Mutational analysis of a minibinder designed against bacterial cytidine deaminase

The target was a bacterial cytidine deaminase with the sequence: MPSPQQRSRLVEEALLARQRAYAPYSRYQVGAAVLTADGQIYVGCNVENAAYPATICAERVALTSAVANGQRDFVALAVATADGGTPCGICRQVMAELGPAMEVYLVNGQGQVVHSTTVKALLPDSFSAASLIAGTSGG

The starting binder had the sequence: SKYSLEEKIELIKPELENFLNELEYTAKYIEENKDKLTAEDIKDSIDFIEDERERTMRRIEEIIRQ

This is the structural model for those sequences.
């Protein structure tokens, strides 16, 4: 569980990252910040594409950047939007893969945490490595 | 003035709610980590809450002035 200071810093970083979003098509700016177990923060913002399926959400940018920097253990994720909206299904699956025990803070444009939840609550019974093992075992 | 009384109330309510959420979170943090926290860690958490209270009151005062 992050300290109050760590949560506050994580929210602030998500808000700052949101300002850098590339969202010319939807105009819906999203920022994200992930806290690693060793106390580091990695950020992301959504990067839209004219071919919409090629769009990368802020949460995935933050998580994949952290992995690219050698991180494997994630504690919490803050997601900043205008209204504190919830992550999409693709982002929930990536969150479930990389940090199934993460706390998730949904943050509005004013920096207020409007909802606090977990990855498990956002995507119950997610496809996992156990799903792959069960399928291959049943073979 | 920039805001009607009703508009000021609607701006102040989420500020108070946010501060209450910070209090609740901090209390939960202290309880869930009580076996790991030092007296200094607890003091740091209380100091954080006092700082958050001050920031919240400044934002509310600014809303009232508008």
């Amino acid at each position: 569980m992050p300290s109050p200071q760590q949560r506050s810093r994580l929210v602030e970083e998500a808000l700052l990252a949101r300002q850098r979003a590339y969202a010319p098509y939807s105009r819906y700016q999203v920022g994200a910040a992930v806290l690693t177990a060793d106390g580091q923060i990695y950020v992301g913002c959504n990067v839209e594409n004219a071919a919409y399926p090629a769009t990368i959400c802020a949460e995935r940018v933050a998580l994949t950047s952290a992995v690219a920097n050698g991180q494997r253990d994630f504690v919490a994720l803050a997601v900043a939007t205008a209204d504190g909206g919830t992550p999409c299904g693709i982002c929930r699956q990536v969150m479930a893969e990389l940090g199934p025990a993460m706390e998730v803070y949904l943050v509005n444009g004013q920096g207020q945490v409007v909802h606090s939840t977990t990855v498990k609550a956002l995507l119950p019974d997610s496809f996992s490595a156990a799903s792959l093992i069960a399928g291959t075992s049943g073979g | 003035s920039k805001y009607s009384l009703e508009e000021k109330i609607e701006l102040i309510k989420p500020e108070l709610e946010n501060f209450l959420n910070e209090l609740e979170y901090t209390a939960k943090y202290i309880e869930e980590n009580k076996d790991k926290l030092t007296a200094e860690d607890i003091k740091d958490s209380i100091d954080f809450i006092e700082d958050e209270r001050e920031r919240t009151m400044r934002r509310i005062e600014e809303i009232i002035r508008q």

Every structure and binding outcome described here came from prediction, and none was measured.

Candidate 1 introduced E15K+Y25W+S45H into the starting binder, which served as the reference, and was predicted to be very harmful. No reliable binding pose emerged. In the reference, Y25 of helix 1 lay against target M1, P2, P4, R7 and Y105 and formed hydrogen bonds with Y105 and the P2 backbone, whereas binder E15 and S45 only grazed the target. Tryptophan is larger and lacks the tyrosine hydroxyl, making Y25W the likeliest cause, although it was not tested alone.

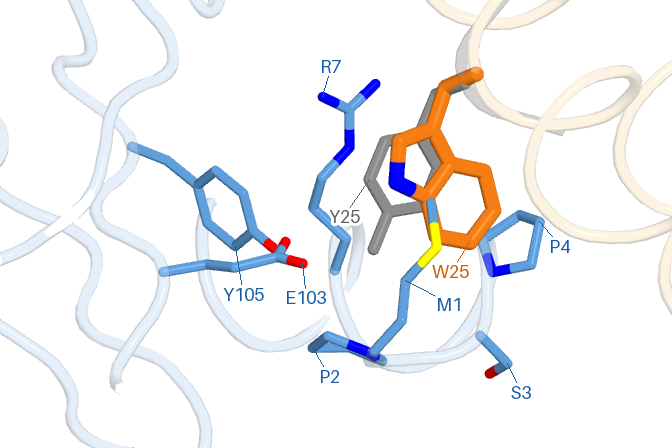
Y25W, overlaid on the reference pose near target M1, P2, P4, R7 and Y105, with the old side chain gray, the new one orange and target residues blue. Dashes in these pictures mark polar contacts in a single prediction; some don't hold up in repeat predictions, and the text doesn't count them.

Candidate 2, K13M+E54K, was predicted to be harmless, though it offered no gain. Neither position, in helices 1 and 2 respectively, made lasting contact with the target before or after mutation, which probably explained the tolerance for altered charge. The reference was kept.

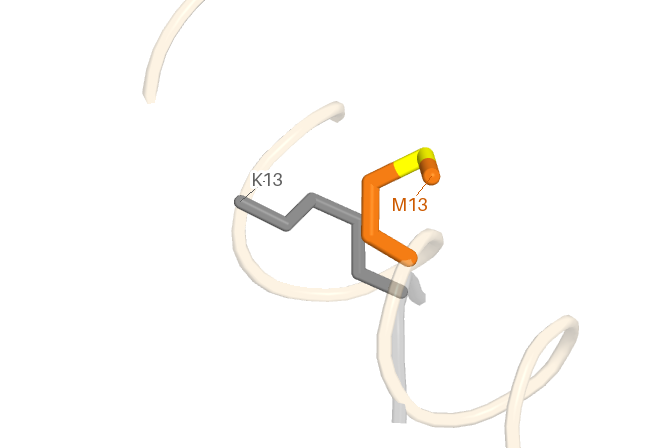
K13M, with no target residue close enough to be drawn.

For candidate 3, N18S+I49V, the predicted effect was neutral, and neither mutation was retained. The smaller serine still rested against target Q112, and binder position 49 stayed out of contact. Elsewhere, binder N21 gained a hydrogen bond to target R7, while binder E32 lost its contact with target M1.

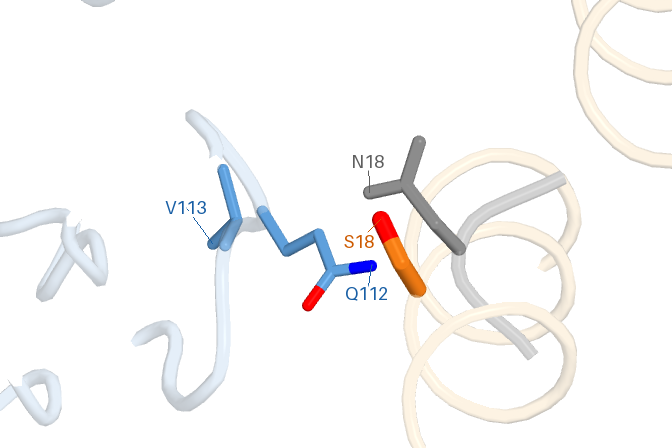
N18S beside target Q112 and V113.

Candidate 4 carried Y25T+T26E+K28F, a combination predicted to be severely harmful, and was discarded. The complex could not be modelled with confidence. Threonine is too short to reproduce the reach of the Y25 ring, glutamate introduced a charge where T26 had met the nonpolar target P4, and phenylalanine replaced a flexible lysine that had lain along target M1. Any of these could have contributed.

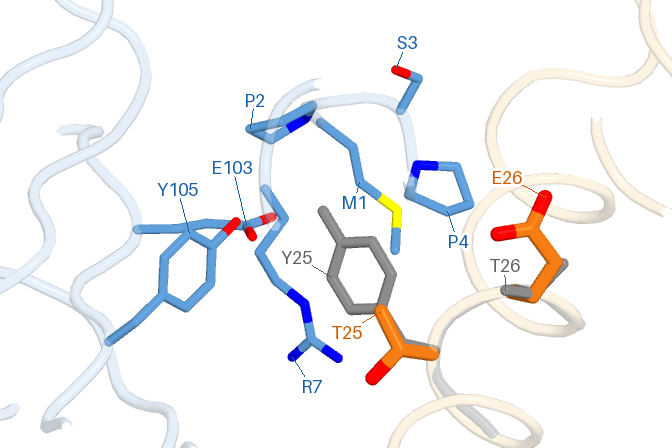
Y25T and T26E, overlaid on the reference pose near target M1, P2, P4, R7 and Y105.

E15K+D44Y, candidate 5, was predicted to be harmful and left the reference in place. Binder position 15 lost its marginal contact with target Q112. Position 44 in helix 2 kept its backbone hydrogen bond to target Q5, an interaction that needs no particular side chain, and binder N21 again bonded to target R7. These small differences did not account well for the decline.

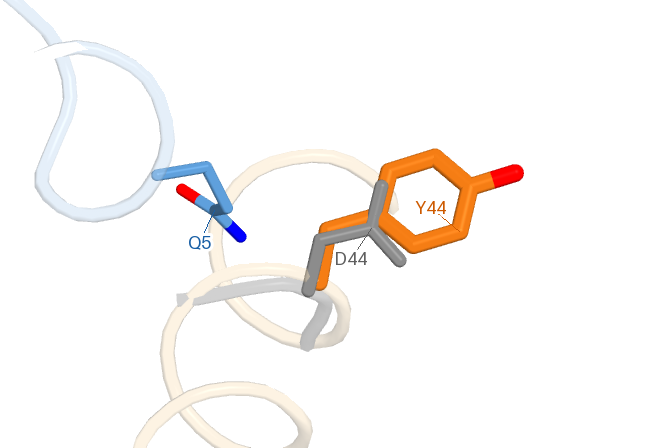
D44Y beside target Q5.

Candidate 6 combined E22N+K28R+D51E and was predicted to be helpful. R28 preserved the packing against target M1 and added a salt bridge to target E103, plausibly because arginine reaches farther than lysine. At binder position 22, the salt bridge to target R7 became a hydrogen bond, and neighboring N21 also bonded to R7. Binder E51, like D51, had no lasting contact. The new salt bridge was an attractive explanation, but the mutations were not separated. All three were carried forward in the new reference.

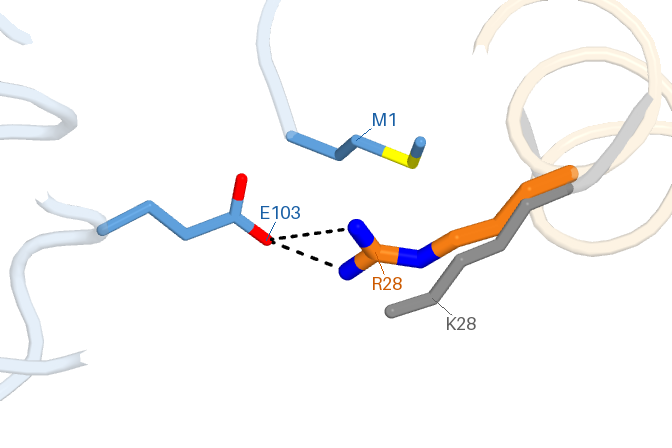
K28R with target M1 and E103.

In candidate 7, N18S+M57I was predicted to be harmless but no improvement, so the reference stood. Serine again maintained the contact with target Q112, suggesting that the asparagine amide was dispensable. Binder position 57 in helix 2 did not engage the target with either side chain.

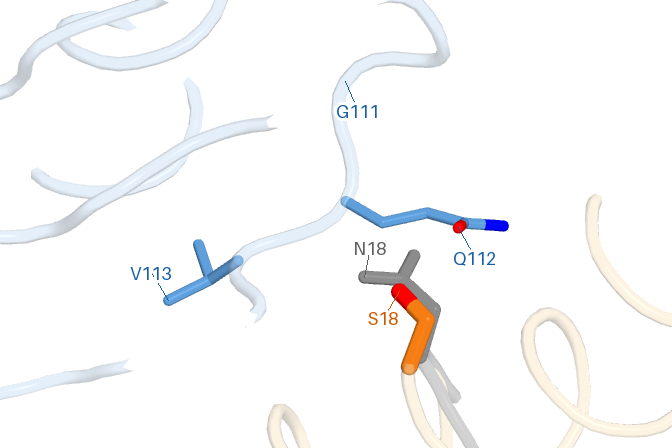
N18S near target G111, Q112 and V113.

Candidate 8, T26W+F48S, was predicted to be highly harmful and was dropped. In the reference, F48 of helix 2 covered P4, Q5 and S8 on the target's N-terminal helix. Serine touched and hydrogen-bonded to Q5 alone, while binder W26 still met target P4. New hydrogen bonds from binder E15 to target Q112 and from binder N18 to the target V113 backbone did not compensate. Loss of the aromatic surface probably mattered, though the bulk of W26 may have contributed too.

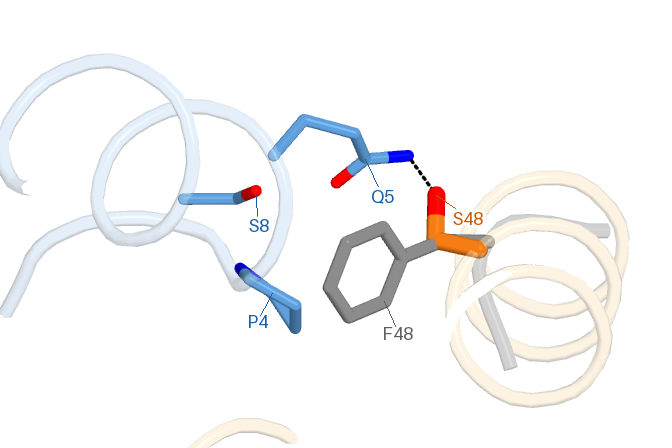
F48S facing target P4, Q5 and S8.

The mutations of candidate 9, E15L+D44I+E52Q, were together predicted to be harmful, and none was kept. Binder I44 only brushed target Q5, and the backbone hydrogen bond made by D44 was gone. Binder position 15 remained out of contact, and position 52 still only skimmed target S8. The lost bond may have played a part, but candidate 5 had declined with it intact.

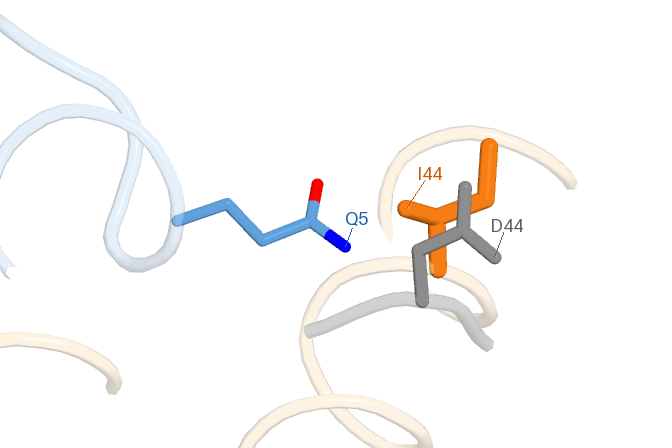
D44I beside target Q5.

Candidate 10 contained N22F+Y25F+T26V and proved very harmful in the prediction, leaving the reference unchanged. It yielded no trustworthy pose. Each mutation removed a polar group: the N22 amide that bonded to target R7, the hydroxyl of Y25, which bonded to target P2 and Y105, and the hydroxyl of T26 beside target P4. The result suggested that nonpolar packing alone was insufficient here, without showing which group mattered most.

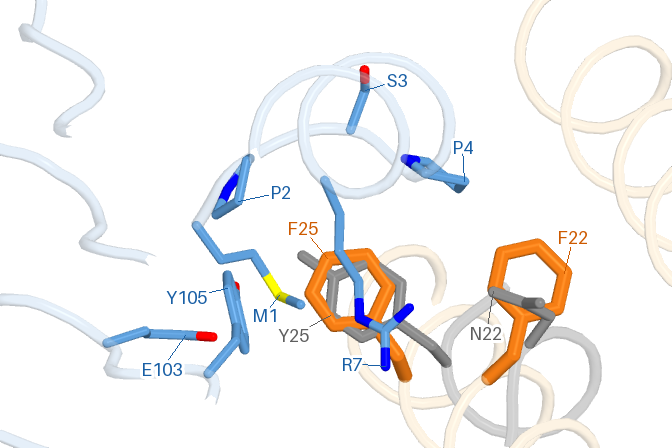
Y25F and N22F near target M1, P2, P4, R7 and Y105.

With N21Q+N22Q, candidate 11 was predicted to be harmful and was set aside. Both asparagines had hydrogen-bonded to target R7. Binder Q21 bonded instead to the target V113 backbone, and Q22 scarcely reached R7. Because the amides were retained and only moved outward by a methylene, side-chain length appeared to matter around this arginine.

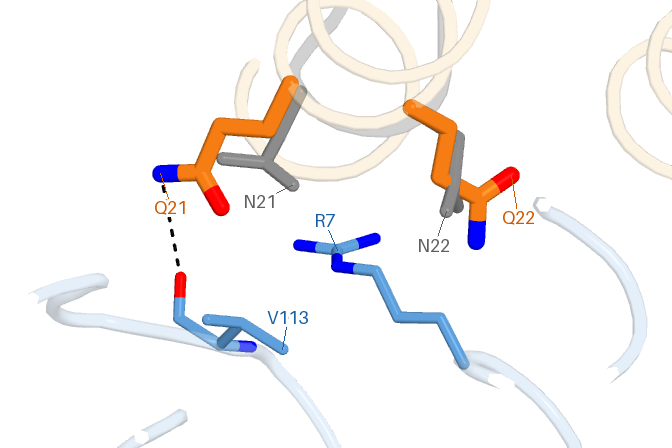
N21Q and N22Q with target R7 and V113.

Candidate 12, E15Q+N18S+N21W, was likewise predicted to be harmful, and the reference remained. Binder W21 spread across target R7, Y105, V113 and S116 but gave up the hydrogen bond to R7. Binder Q15 and S18 made only glancing contact with target Q112, and binder E32 left target M1. Since N18S had been tolerated earlier, a reasonable inference was that broader packing at position 21 did not replace a polar partner for R7.

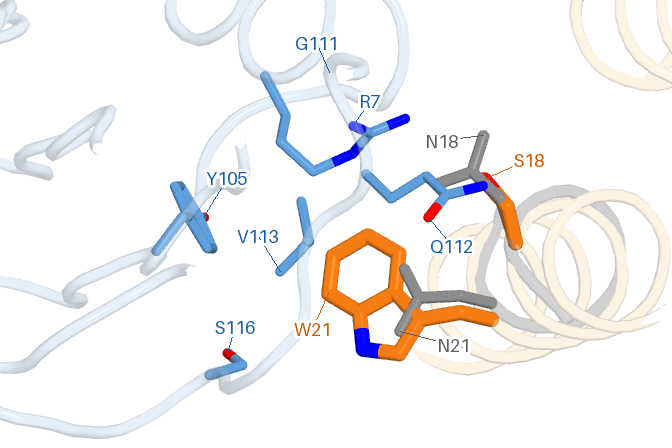
N21W and N18S near target R7, Y105, Q112, V113 and S116.

For candidate 13, Y29I+N33Q+F48Y, the prediction was strongly harmful, and the mutations were rejected. No dependable pose was obtained. Binder Y29 had lain along target M1, P2, S3 and P4, a stretch that isoleucine would cover poorly, while binder N33 had hardly touched M1. F48Y added a hydroxyl to the ring facing target P4, Q5 and S8. Either change to an aromatic residue might have disrupted the fit.

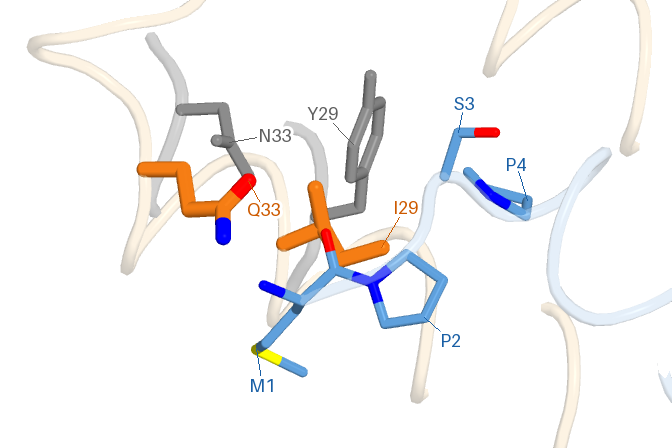
Y29I and N33Q beside target M1, P2, S3 and P4.

Candidate 14 brought together P14H+N22E+Y25K+D44H, was predicted to be severely harmful and was not pursued. Its position on the target was uncertain. N22E merely restored the starting residue, and binder P14 and D44 had made marginal or backbone contacts. Suspicion therefore fell mainly on Y25K, which removed the central ring and would place a positive charge near target R7.

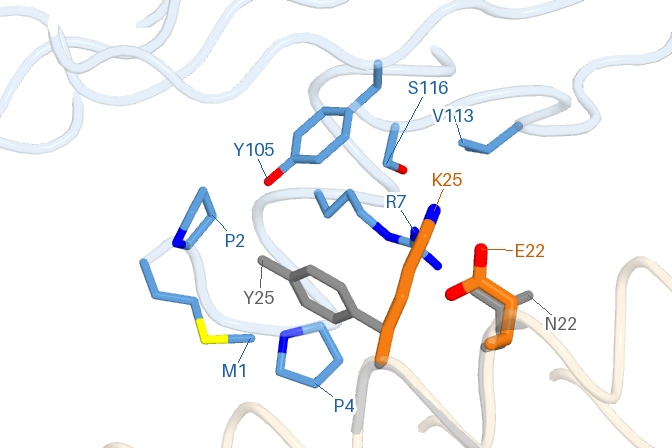
Y25K and N22E, overlaid on the reference pose near target P2, P4, R7 and Y105.

Candidate 15, L5K+N21D, was predicted to be helpful and became the reference. At binder position 21, the hydrogen bond to target R7 turned into a salt bridge. Aspartate has the reach of asparagine, unlike the glutamine and tryptophan tried earlier, and adds a charge complementary to arginine. Binder position 5 had no lasting contact as leucine or lysine, so N21D was the more probable source of the gain.

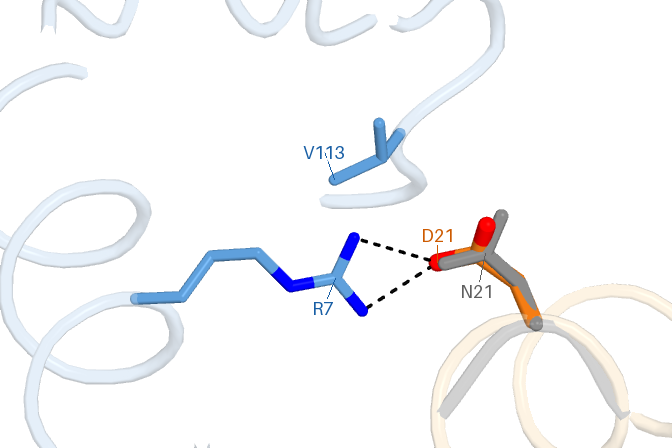
N21D with target R7 and V113.

In candidate 16, P14G+N18S+E54K+R55K was predicted to be helpful, and all four mutations were adopted. Binder G14 kept the backbone hydrogen bond to target Q112, S18 still leaned on Q112, and positions 54 and 55 stayed off the interface. The contacts thus did not explain the improvement. N18S and E54K had appeared in neutral candidates, which pointed tentatively to P14G, R55K or the combination.

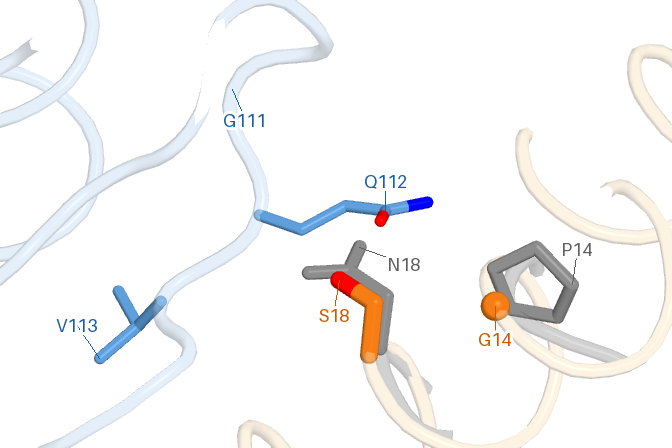
N18S and P14G near target G111, Q112 and V113.

Candidate 16 was the best design overall, predicted to be far better than the start and to form a confidently modelled interface. Its sequence was: SKYSKEEKIELIKGELESFLDNLEYTARYIEENKDKLTAEDIKDSIDFIEEERKKTMRRIEEIIRQ

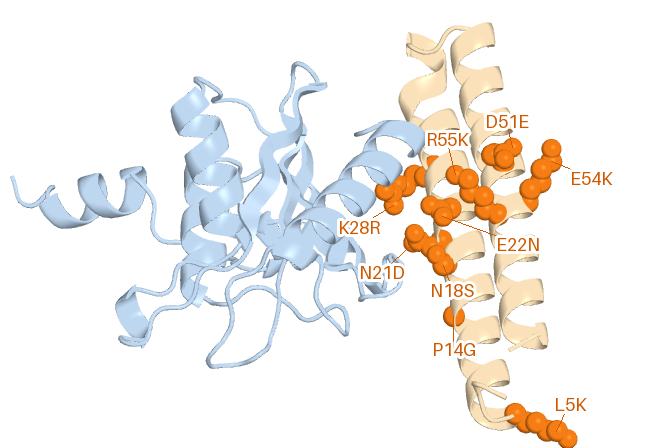
The whole final complex, with the target pale blue, the binder pale orange and side chains that differ from the start shown as orange spheres.

Overall, the predictions favored aromatic binder residues around the target's N-terminus: Y25 hydrogen-bonded to target P2 and Y105, Y29 along target M1 to P4, and F48 over target P4, Q5 and S8, with the small T26 beside P4. They also favored short polar partners for target R7, namely binder D21 and N22, and an arginine at binder position 28 that could reach target E103. Small residues at binder positions 14 and 18 sufficed beside target Q112, and binder D44 was best left unchanged near target Q5. The changes to avoid were replacing Y25, Y29, F48 or T26 and lengthening the side chains facing target R7, with the caveat that these were only ever tested in combination with other mutations.